A glutamate sits midway along a helical face of the target, a methyl-accepting chemotaxis protein from Gammaproteobacteria, with both polar and hydrophobic side chains around it. The binder set against this face is a 126-residue nanobody. All structures and binding outcomes here come from computation, and none has been measured.

Target sequence: MDRPLLLVWQDEFSQQVPIIDEQHRAILATINSLHYFLQQGLEFESLLPTVKLLISYIVFHYKTEEGILNSTEYPELKNYQQLMDNLITEFKVVCEHAKHQKRPEQVLIFLKDWWQAHLSEHKTITPYLHDWSGEYCRVDKLGEREK

Starting nanobody: EVQLVESGGGLVQPGGSLRLSCAASGRSFRNLPFAWYRQAPGKGRELVAGILSFGGTDYADSVKGRFTISRDNAKNTLYLQMNSLRPEDTAVYYCVAMDRSVGNFEVDEDSANAYWGQGTLVTVSS

Here is the predicted structure of the unmutated complex.
């Protein structure tokens, strides 16, 4: 086993939506950082701040997608919102079990499984992300809002 | 609002293998945690295995190492691979969908927050 990376970015991970791709890359980079430090023998407790940051960012990522999907009227938005709620609940349980059993690799397994599931979700949501013009965000939100 | 149909039950020799399938209809398969329960003659229903929305699994001690739960979200199908079957595995096996994730797989038979299939019989002949 010769890698520091748990999840290597693949070109087919791109959703052709720049902000979504940037957020996906950031999530993968943070997962890979957790993988690296666990390989170096760091105690799981010392990595808890990074784990908390990661789940907060994943939630932020879901809220970014939710905002776009709401504006493009994705018909299954309520189901997508429930998926985020499930993630938060399940991740907390996995972290508690990993800490109690002293098996922090269980968190990486969960995150890898989540990534695969999230990519699969994109098969249904990405057409609605593409329908987002971006004009709204580029012109009105950045130029005229409060800055 | 979820309908579950189990299949794959049957008669099998001790030491044999069987794969159960559970086809789900409904738009929320991907959001649901699932479990397999079983009911042996004269006993209550007991948890066999569970799988969370994002793939975390748990197993009853009596089946660990022999049974594997899995899900295919693209096909809306839940599976239970049963290996090294024993006569005490004889039971009606039920597919269960939970209305929301609470991080465990405990459900009452009459819970309004769970959806049950009709069951499939597995008989392991001695």
């Amino acid at each position: 086993m010769d890698r520091p990376l748990l999840l290597v970015w693949q070109d087919e991970f791109s959703q052709q939506v720049p902000i979504i791709d940037e957020q996906h890359r950031a999530i993968l980079a943070t997962i890979n950082s957790l993988h690296y430090f666990l390989q170096q023998g760091l105690e799981f407790e010392s990595l808890l701040p990074t784990v908390k940051l990661l789940i907060s960012y994943i939630v932020f990522h879901y809220k970014t997608e939710e905002g776009i999907l709401n504006s493009t009227e994705y018909p299954e938005l309520k189901n997508y919102q429930q998926l985020m709620d499930n993630l938060i609940t399940e991740f907390k349980v996995v972290c508690e079990h990993a800490k109690h059993q002293k098996r922090p690799e269980q968190v990486l397994i969960f995150l890898k499984d989540w990534w695969q599931a999230h990519l699969s979700e994109h098969k249904t949501i990405t057409p609605y992300l593409h329908d987002w013009s971006g004009e709204y965000c580029r012109v009105d939100k950045l130029g005229e809002r409060e800055k | 609002e979820v309908q579950l149909v189990e299949s794959g039950g049957g008669l099998v020799q001790p030491g044999g293998s069987l794969r159960l399938s559970c086809a789900a209809s409904g738009r929320s398969f991907r959001n649901l945690p699932f479990a397999w329960y079983r009911q042996a003659p004269g006993k209550g229903r007991e948890l066999v295995a569970g799988i969370l929305s994002f793939g975390g699994t748990d197993y009853a001690d009596s089946v660990k190492g022999r049974f594997t739960i899995s899900r295919d979200n693209a096909k809306n199908t839940l599976y239970l691979q049963m290996n090294s079957l024993r006569p005490e595995d004889t039971a009606v096996y039920y597919c269960v969908a939970m209305d929301r994730s609470v991080g465990n797989f405990e459900v009452d038979e009459d819970s309004a927050n769970a959806y049950w299939g009709q069951g499939t019989l597995v008989t392991v002949s001695s």

Numbering runs sequentially along each chain and follows no antibody scheme. At the start, the binder's CDR2 loop meets that glutamate, target Glu90, and lays Phe54 on a neighboring hydrophobic patch, while CDR1 and CDR3 both reach target Asn86. Each step makes substitutions in the template, the best binder design so far.

Step 1 changes asparagine 31 to aspartate, phenylalanine 54 to serine and serine 101 to valine, and its predicted effect on binding is strongly unfavorable. The variant has no reliable placement on the target. Serine cannot cover target Leu83, Leu87 and Phe110 as Phe54 does, and Asp31 brings a charge near target Leu83, so either could be responsible.

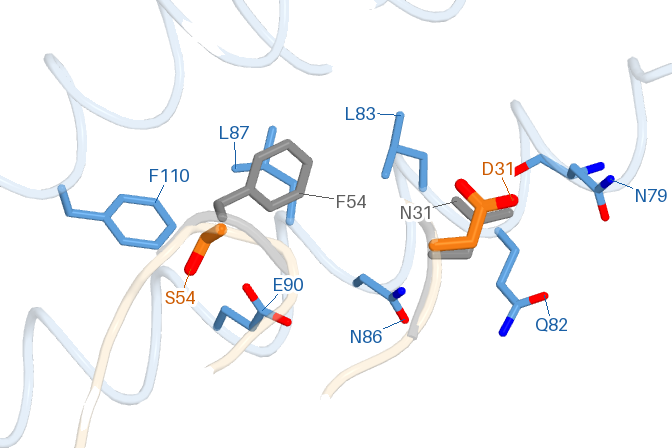
Phenylalanine 54 to serine and asparagine 31 to aspartate on the template's pose, with old side chains gray, new ones orange and target residues, including Leu83, Asn86 and Phe110, blue. Only one of the repeated predictions is pictured each time, with dashes for its possible hydrogen bonds; the description keeps to bonds found in a majority of the models.

As for step 2, arginine 27 to histidine, serine 53 to histidine and phenylalanine 54 to isoleucine, the nanobody is predicted to bind far worse. No dependable complex emerges. In the template, Arg27 pairs with target Glu76, and Ser53 hydrogen-bonds to target Asn86 and Glu90, where a histidine ring may be too bulky.

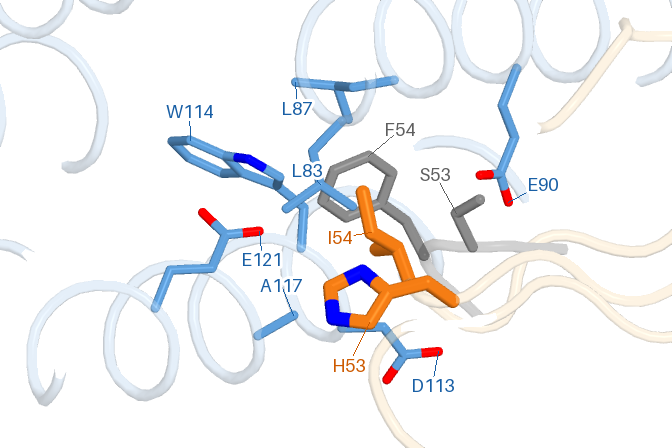
Phenylalanine 54 to isoleucine and serine 53 to histidine, near target Leu83, Leu87 and Glu90.

With glycine 56 to threonine, arginine 100 to lysine and serine 101 to asparagine in step 3, affinity is expected to increase. Gly56 has no lasting contact, whereas Thr56 rests against target Glu90 and hydrogen-bonds to it through both backbone and hydroxyl. This plausibly outweighs the side-chain bonds to that glutamate lost at binder positions 53 and 101. Asn101 still lies against target Asn86, and Lys100 has no steady partner. This design becomes the template.

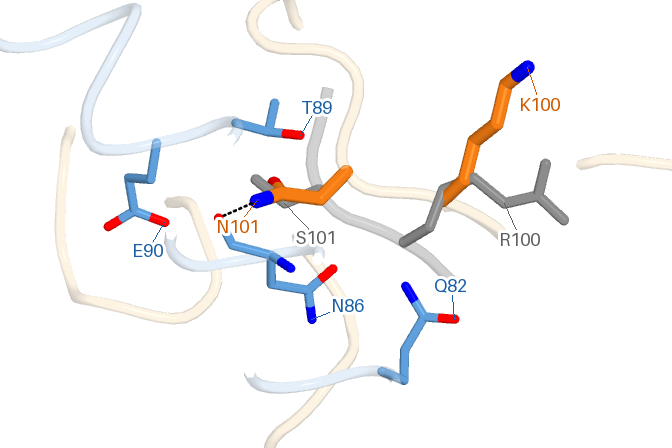
Serine 101 to asparagine and arginine 100 to lysine, near target Gln82, Asn86 and Glu90.

The prediction for step 4, arginine 30 to glycine and glycine 55 to aspartate, shows essentially no effect on binding. Arg30's salt bridge to target Glu121 disappears, Asp55 keeps glycine's backbone bond to target Glu90, and binder Asp58 gains a hydrogen bond to target His97. The salt bridge seems either dispensable or compensated. Neither substitution is kept.

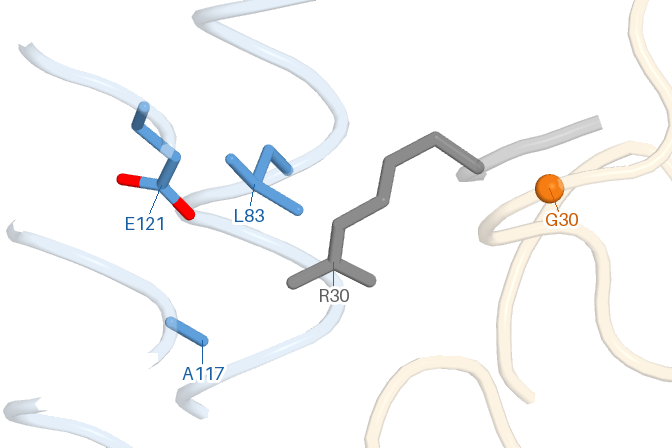
Arginine 30 to glycine, near target Leu83, Ala117 and Glu121.

As for step 5, leucine 52 to phenylalanine, serine 53 to valine and phenylalanine 54 to lysine, the design ends up with better modelled binding. Phe52 extends its position's contact from target Glu90 to Val93. Val53 gives up a hydrogen bond to target Asn86 but stays against it. Lys54 loses target Leu83, Asn86 and Trp114 while keeping Leu87, Glu90 and Phe110. Lysine may suit this border between greasy and acidic surface because it has a hydrocarbon stem and a positive tip. All three substitutions enter the template.

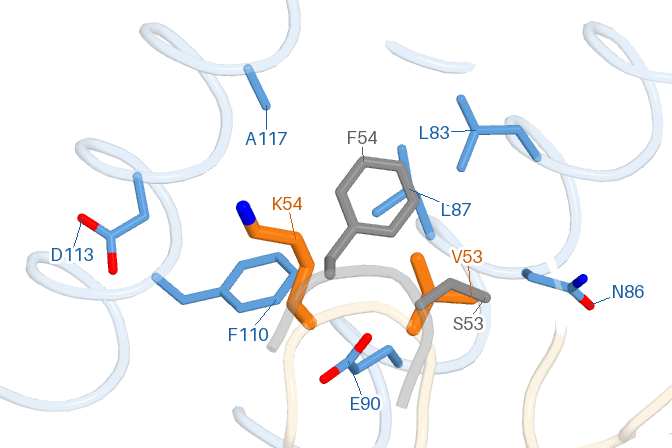
Phenylalanine 54 to lysine and serine 53 to valine, near target Leu87, Glu90 and Phe110.

With asparagine 31 to aspartate, threonine 57 to histidine and glycine 103 to valine in step 6, predicted affinity falls sharply. The binding geometry is uncertain, and the template stands. Its Asn31 lies against target Leu83, while Thr57 and Gly103 only graze the surface. Asp31 also appears in step 1, which casts suspicion on a charge beside that leucine without isolating it.

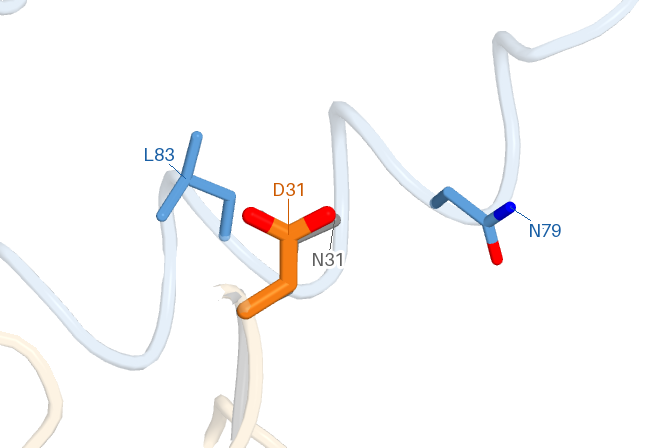
Asparagine 31 to aspartate on the template's pose, near target Asn79 and Leu83.

For step 7, asparagine 101 to valine and valine 102 to asparagine, the computed effect on binding is favorable. Asn101 only brushes the target in the current template, but Val101 settles against target Asn86 and bonds to it through the backbone. Binder position 102 stays marginal. Binder Val53 shifts from target Asn86 onto Leu83 and Leu87, a better chemical match that may contribute. Both substitutions are carried forward.

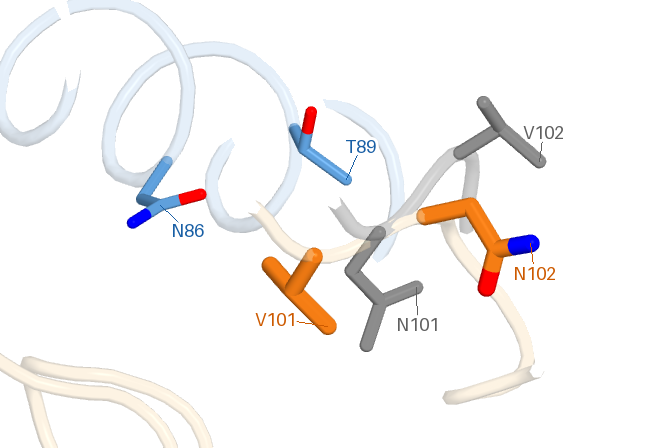
Asparagine 101 to valine and valine 102 to asparagine, near target Asn86 and Thr89.

As for step 8, serine 28 to threonine, lysine 54 to phenylalanine and aspartate 108 to proline, the nanobody is predicted to bind worse. The restored ring adds target Leu83, Trp114 and Ala117 to its position's contacts, but binder Asn31, Val53 and Val101 each lose some packing. The ring may gain its place at their expense. Binder positions 28 and 108 stay off the target, though they could affect loop shape.

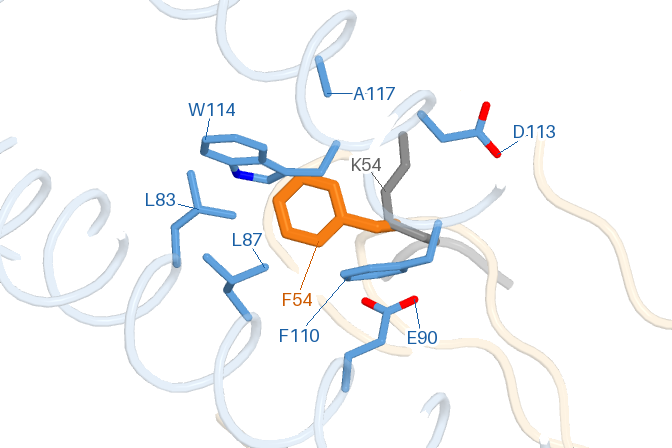
Lysine 54 to phenylalanine, near target Leu83, Phe110 and Trp114.

With phenylalanine 52 to histidine, valine 101 to glutamine and glycine 103 to threonine in step 9, affinity is expected to drop steeply. The variant cannot be placed with confidence. Polar side chains replace the hydrophobic ones lying on target Val93 and Asn86, and Thr103 adds bulk near target Thr89, any of which could disturb the fit.

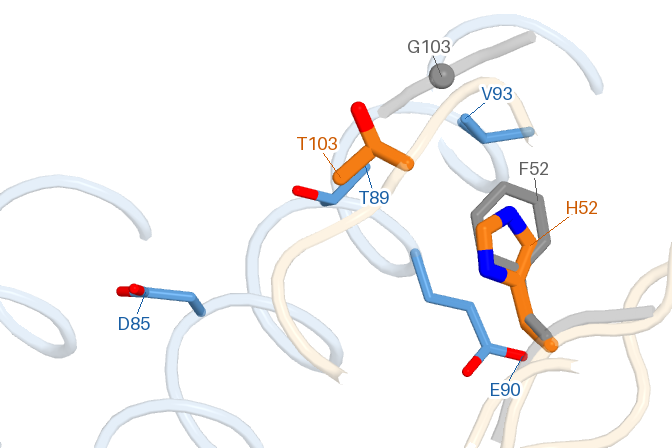
Phenylalanine 52 to histidine and glycine 103 to threonine on the template's pose, near target Thr89, Glu90 and Val93.

The prediction for step 10, valine 53 to arginine, aspartate 99 to asparagine and lysine 100 to threonine, is strongly unfavorable for binding. Arg53 loses valine's contact with target Leu83 and Leu87 and its backbone bond to Glu90. Lys100, which in this template forms a salt bridge with target Asp85, gives way to a threonine resting on target Gln82. Asn99 keeps its backbone bond to target Asn86 but leaves Gln82. Lost hydrophobic packing and lost charge pairing probably both matter.

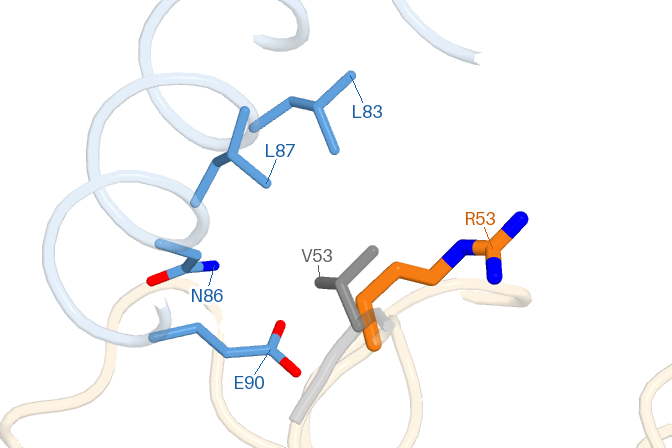
Valine 53 to arginine, near target Leu83, Leu87 and Glu90.

As for step 11, lysine 54 to phenylalanine and aspartate 99 to glutamate, modelled binding ends up worse. Binder Glu99 and Arg27 gain hydrogen bonds to target Gln82, and Phe54 again spreads across the hydrophobic patch. Yet binder Asn31, Val53 and Val101 lose the same packing as in step 8. The repetition points to the shared phenylalanine, although it is never tested alone.

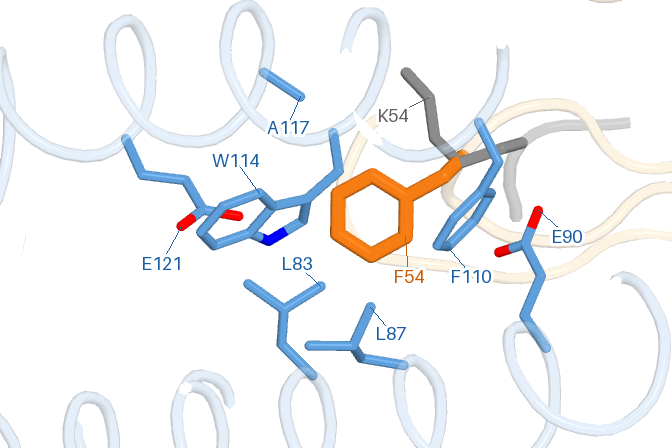
Lysine 54 to phenylalanine, near target Leu87, Trp114 and Ala117.

With asparagine 31 to leucine and lysine 54 to asparagine in step 12, computed affinity decreases greatly. No trustworthy pose is available to explain why. Asparagine is shorter than lysine and uncharged, so it may serve neither target Phe110 nor Glu90 well. The part played by Leu31 is unknown.

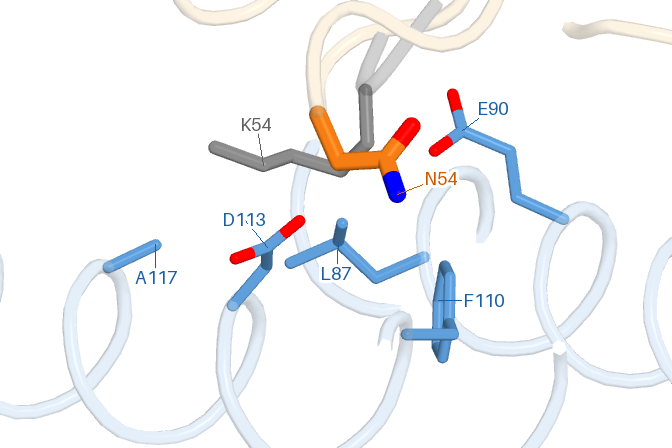
Lysine 54 to asparagine, near target Leu87, Glu90 and Phe110.

For step 13, valine 53 to alanine, lysine 100 to tyrosine and asparagine 102 to aspartate, the predicted effect on binding is strongly unfavorable. Ala53 no longer reaches target Leu83 and Leu87 and loses the backbone bond to Glu90. Tyr100 lies against target Gln82 and Asp85 but cannot form a salt bridge, and Asp102 remains peripheral. These losses echo step 10 with very different side chains, suggesting that valine's size, lysine's charge or both are important.

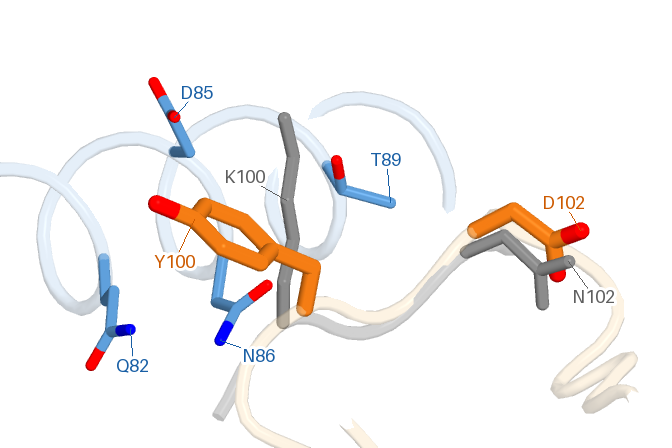
Lysine 100 to tyrosine and asparagine 102 to aspartate, near target Gln82, Asp85 and Thr89.

As for step 14, threonine 56 to glycine, methionine 98 to glutamate and glycine 103 to lysine, the nanobody is expected to bind far worse. Its position on the target is unresolved. Glycine removes the side chain that bonds to target Glu90 and touches Val94, while the other substitutions put charges at the edge of the interface. Their separate costs cannot be told apart.

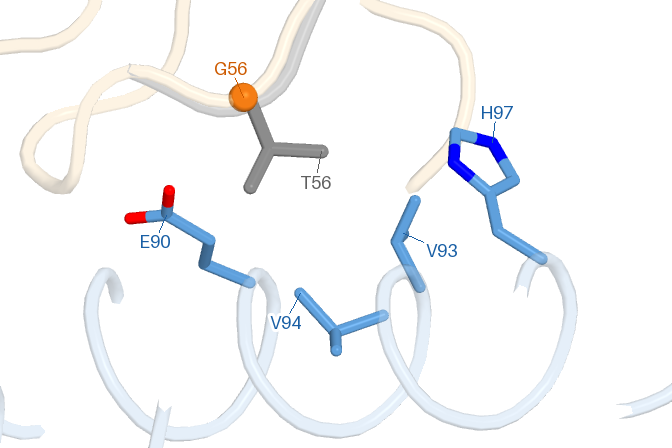
Threonine 56 to glycine on the template's pose, near target Glu90, Val93 and Val94.

With proline 33 to tyrosine and phenylalanine 52 to asparagine in step 15, predicted affinity is much lower. No convincing complex forms. Compact Pro33 sits against target Asn86, where tyrosine may not fit, and Asn52 lacks the broad nonpolar face that phenylalanine offers target Val93.

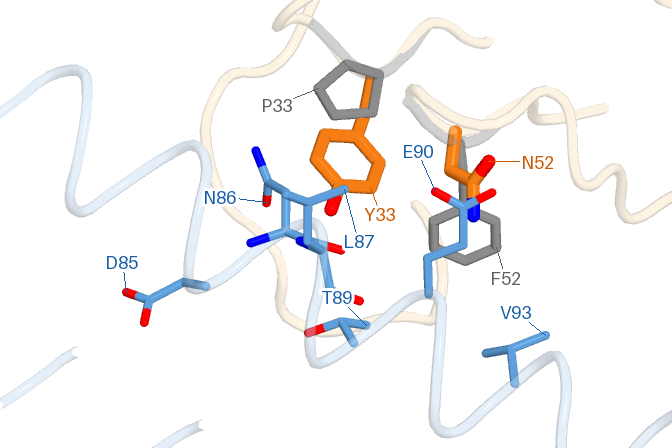
Phenylalanine 52 to asparagine and proline 33 to tyrosine on the template's pose, near target Asn86, Glu90 and Val93.

For step 16, phenylalanine 52 to isoleucine, aspartate 99 to serine and glycine 103 to asparagine, the computed effect on binding is highly unfavorable. Again there is no reliable pose. Hydrophobicity alone may not suffice at binder position 52, but shortening Asp99 beside target Gln82 or losing the flexibility of Gly103 could equally explain the result.

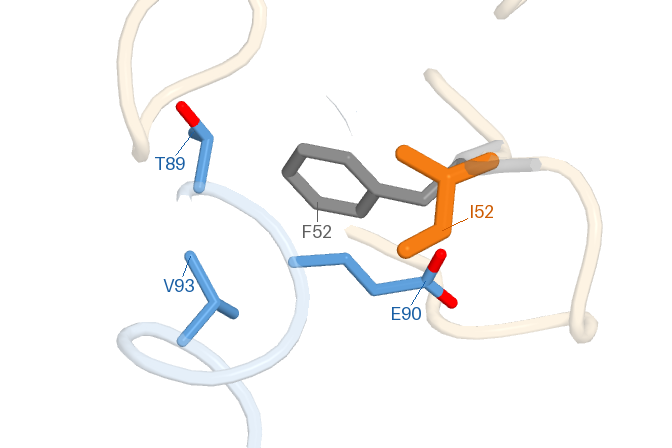
Phenylalanine 52 to isoleucine on the template's pose, near target Thr89, Glu90 and Val93.

As for step 17, aspartate 58 to asparagine, aspartate 99 to threonine and valine 101 to threonine, predicted binding ends up weaker. Asn58 loses the hydrogen bond to target His97. Both threonines lose their positions' backbone bonds to target Asn86, which Thr101 now only skims. Binder Asn31 regains a backbone bond to that asparagine, apparently too little to compensate.

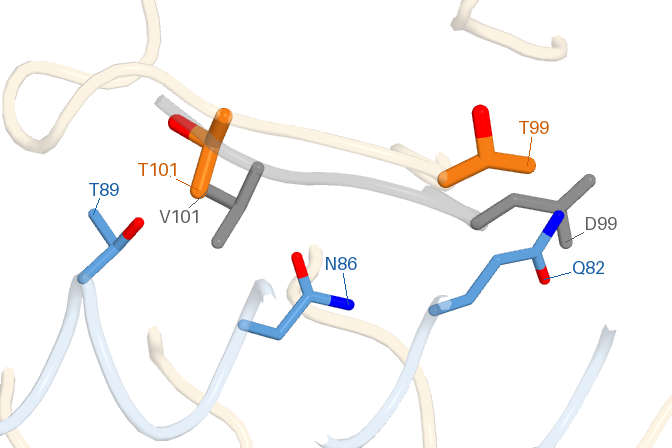
Aspartate 99 to threonine and valine 101 to threonine, near target Gln82, Asn86 and Thr89.

The best design overall is the template from step 7, which builds on steps 3 and 5. It is predicted to bind far better than the starting nanobody, and its interface is modelled with confidence.

Final nanobody: EVQLVESGGGLVQPGGSLRLSCAASGRSFRNLPFAWYRQAPGKGRELVAGIFVKGTTDYADSVKGRFTISRDNAKNTLYLQMNSLRPEDTAVYYCVAMDKVNGNFEVDEDSANAYWGQGTLVTVSS

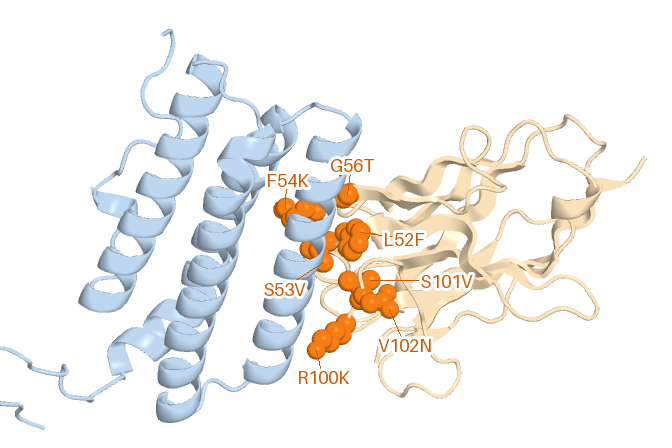
The whole final complex, with the target pale blue, the binder pale orange and side chains that differ from the start as orange spheres.

The predictions favor a binder whose CDR2 wraps target Glu90, with backbone hydrogen bonds from positions 53 through 56 and a threonine hydroxyl at 56. Around this core they favor phenylalanine at 52 against target Val93, a compact hydrophobic valine at 53 against target Leu83 and Leu87, and aspartate at 58 for target His97. In this setting, lysine at 54 appears preferable to phenylalanine, even though the ring touches more of the target. In CDR3, the favored design bonds the backbones of Asp99 and Val101 to target Asn86 and pairs the positive Lys100 with target Asp85. CDR1 adds neutral Asn31 against target Leu83 and compact Pro33 against target Asn86.

Because substitutions always come in groups, what to avoid is inferred from combinations. Designs fare poorly in the predictions when they put aspartate at binder position 31, replace Phe52, swap Val53 for something tiny or long and charged, place a short polar residue at 54, strip the side chain from 56, remove the charge at 100 or add a side chain at 103.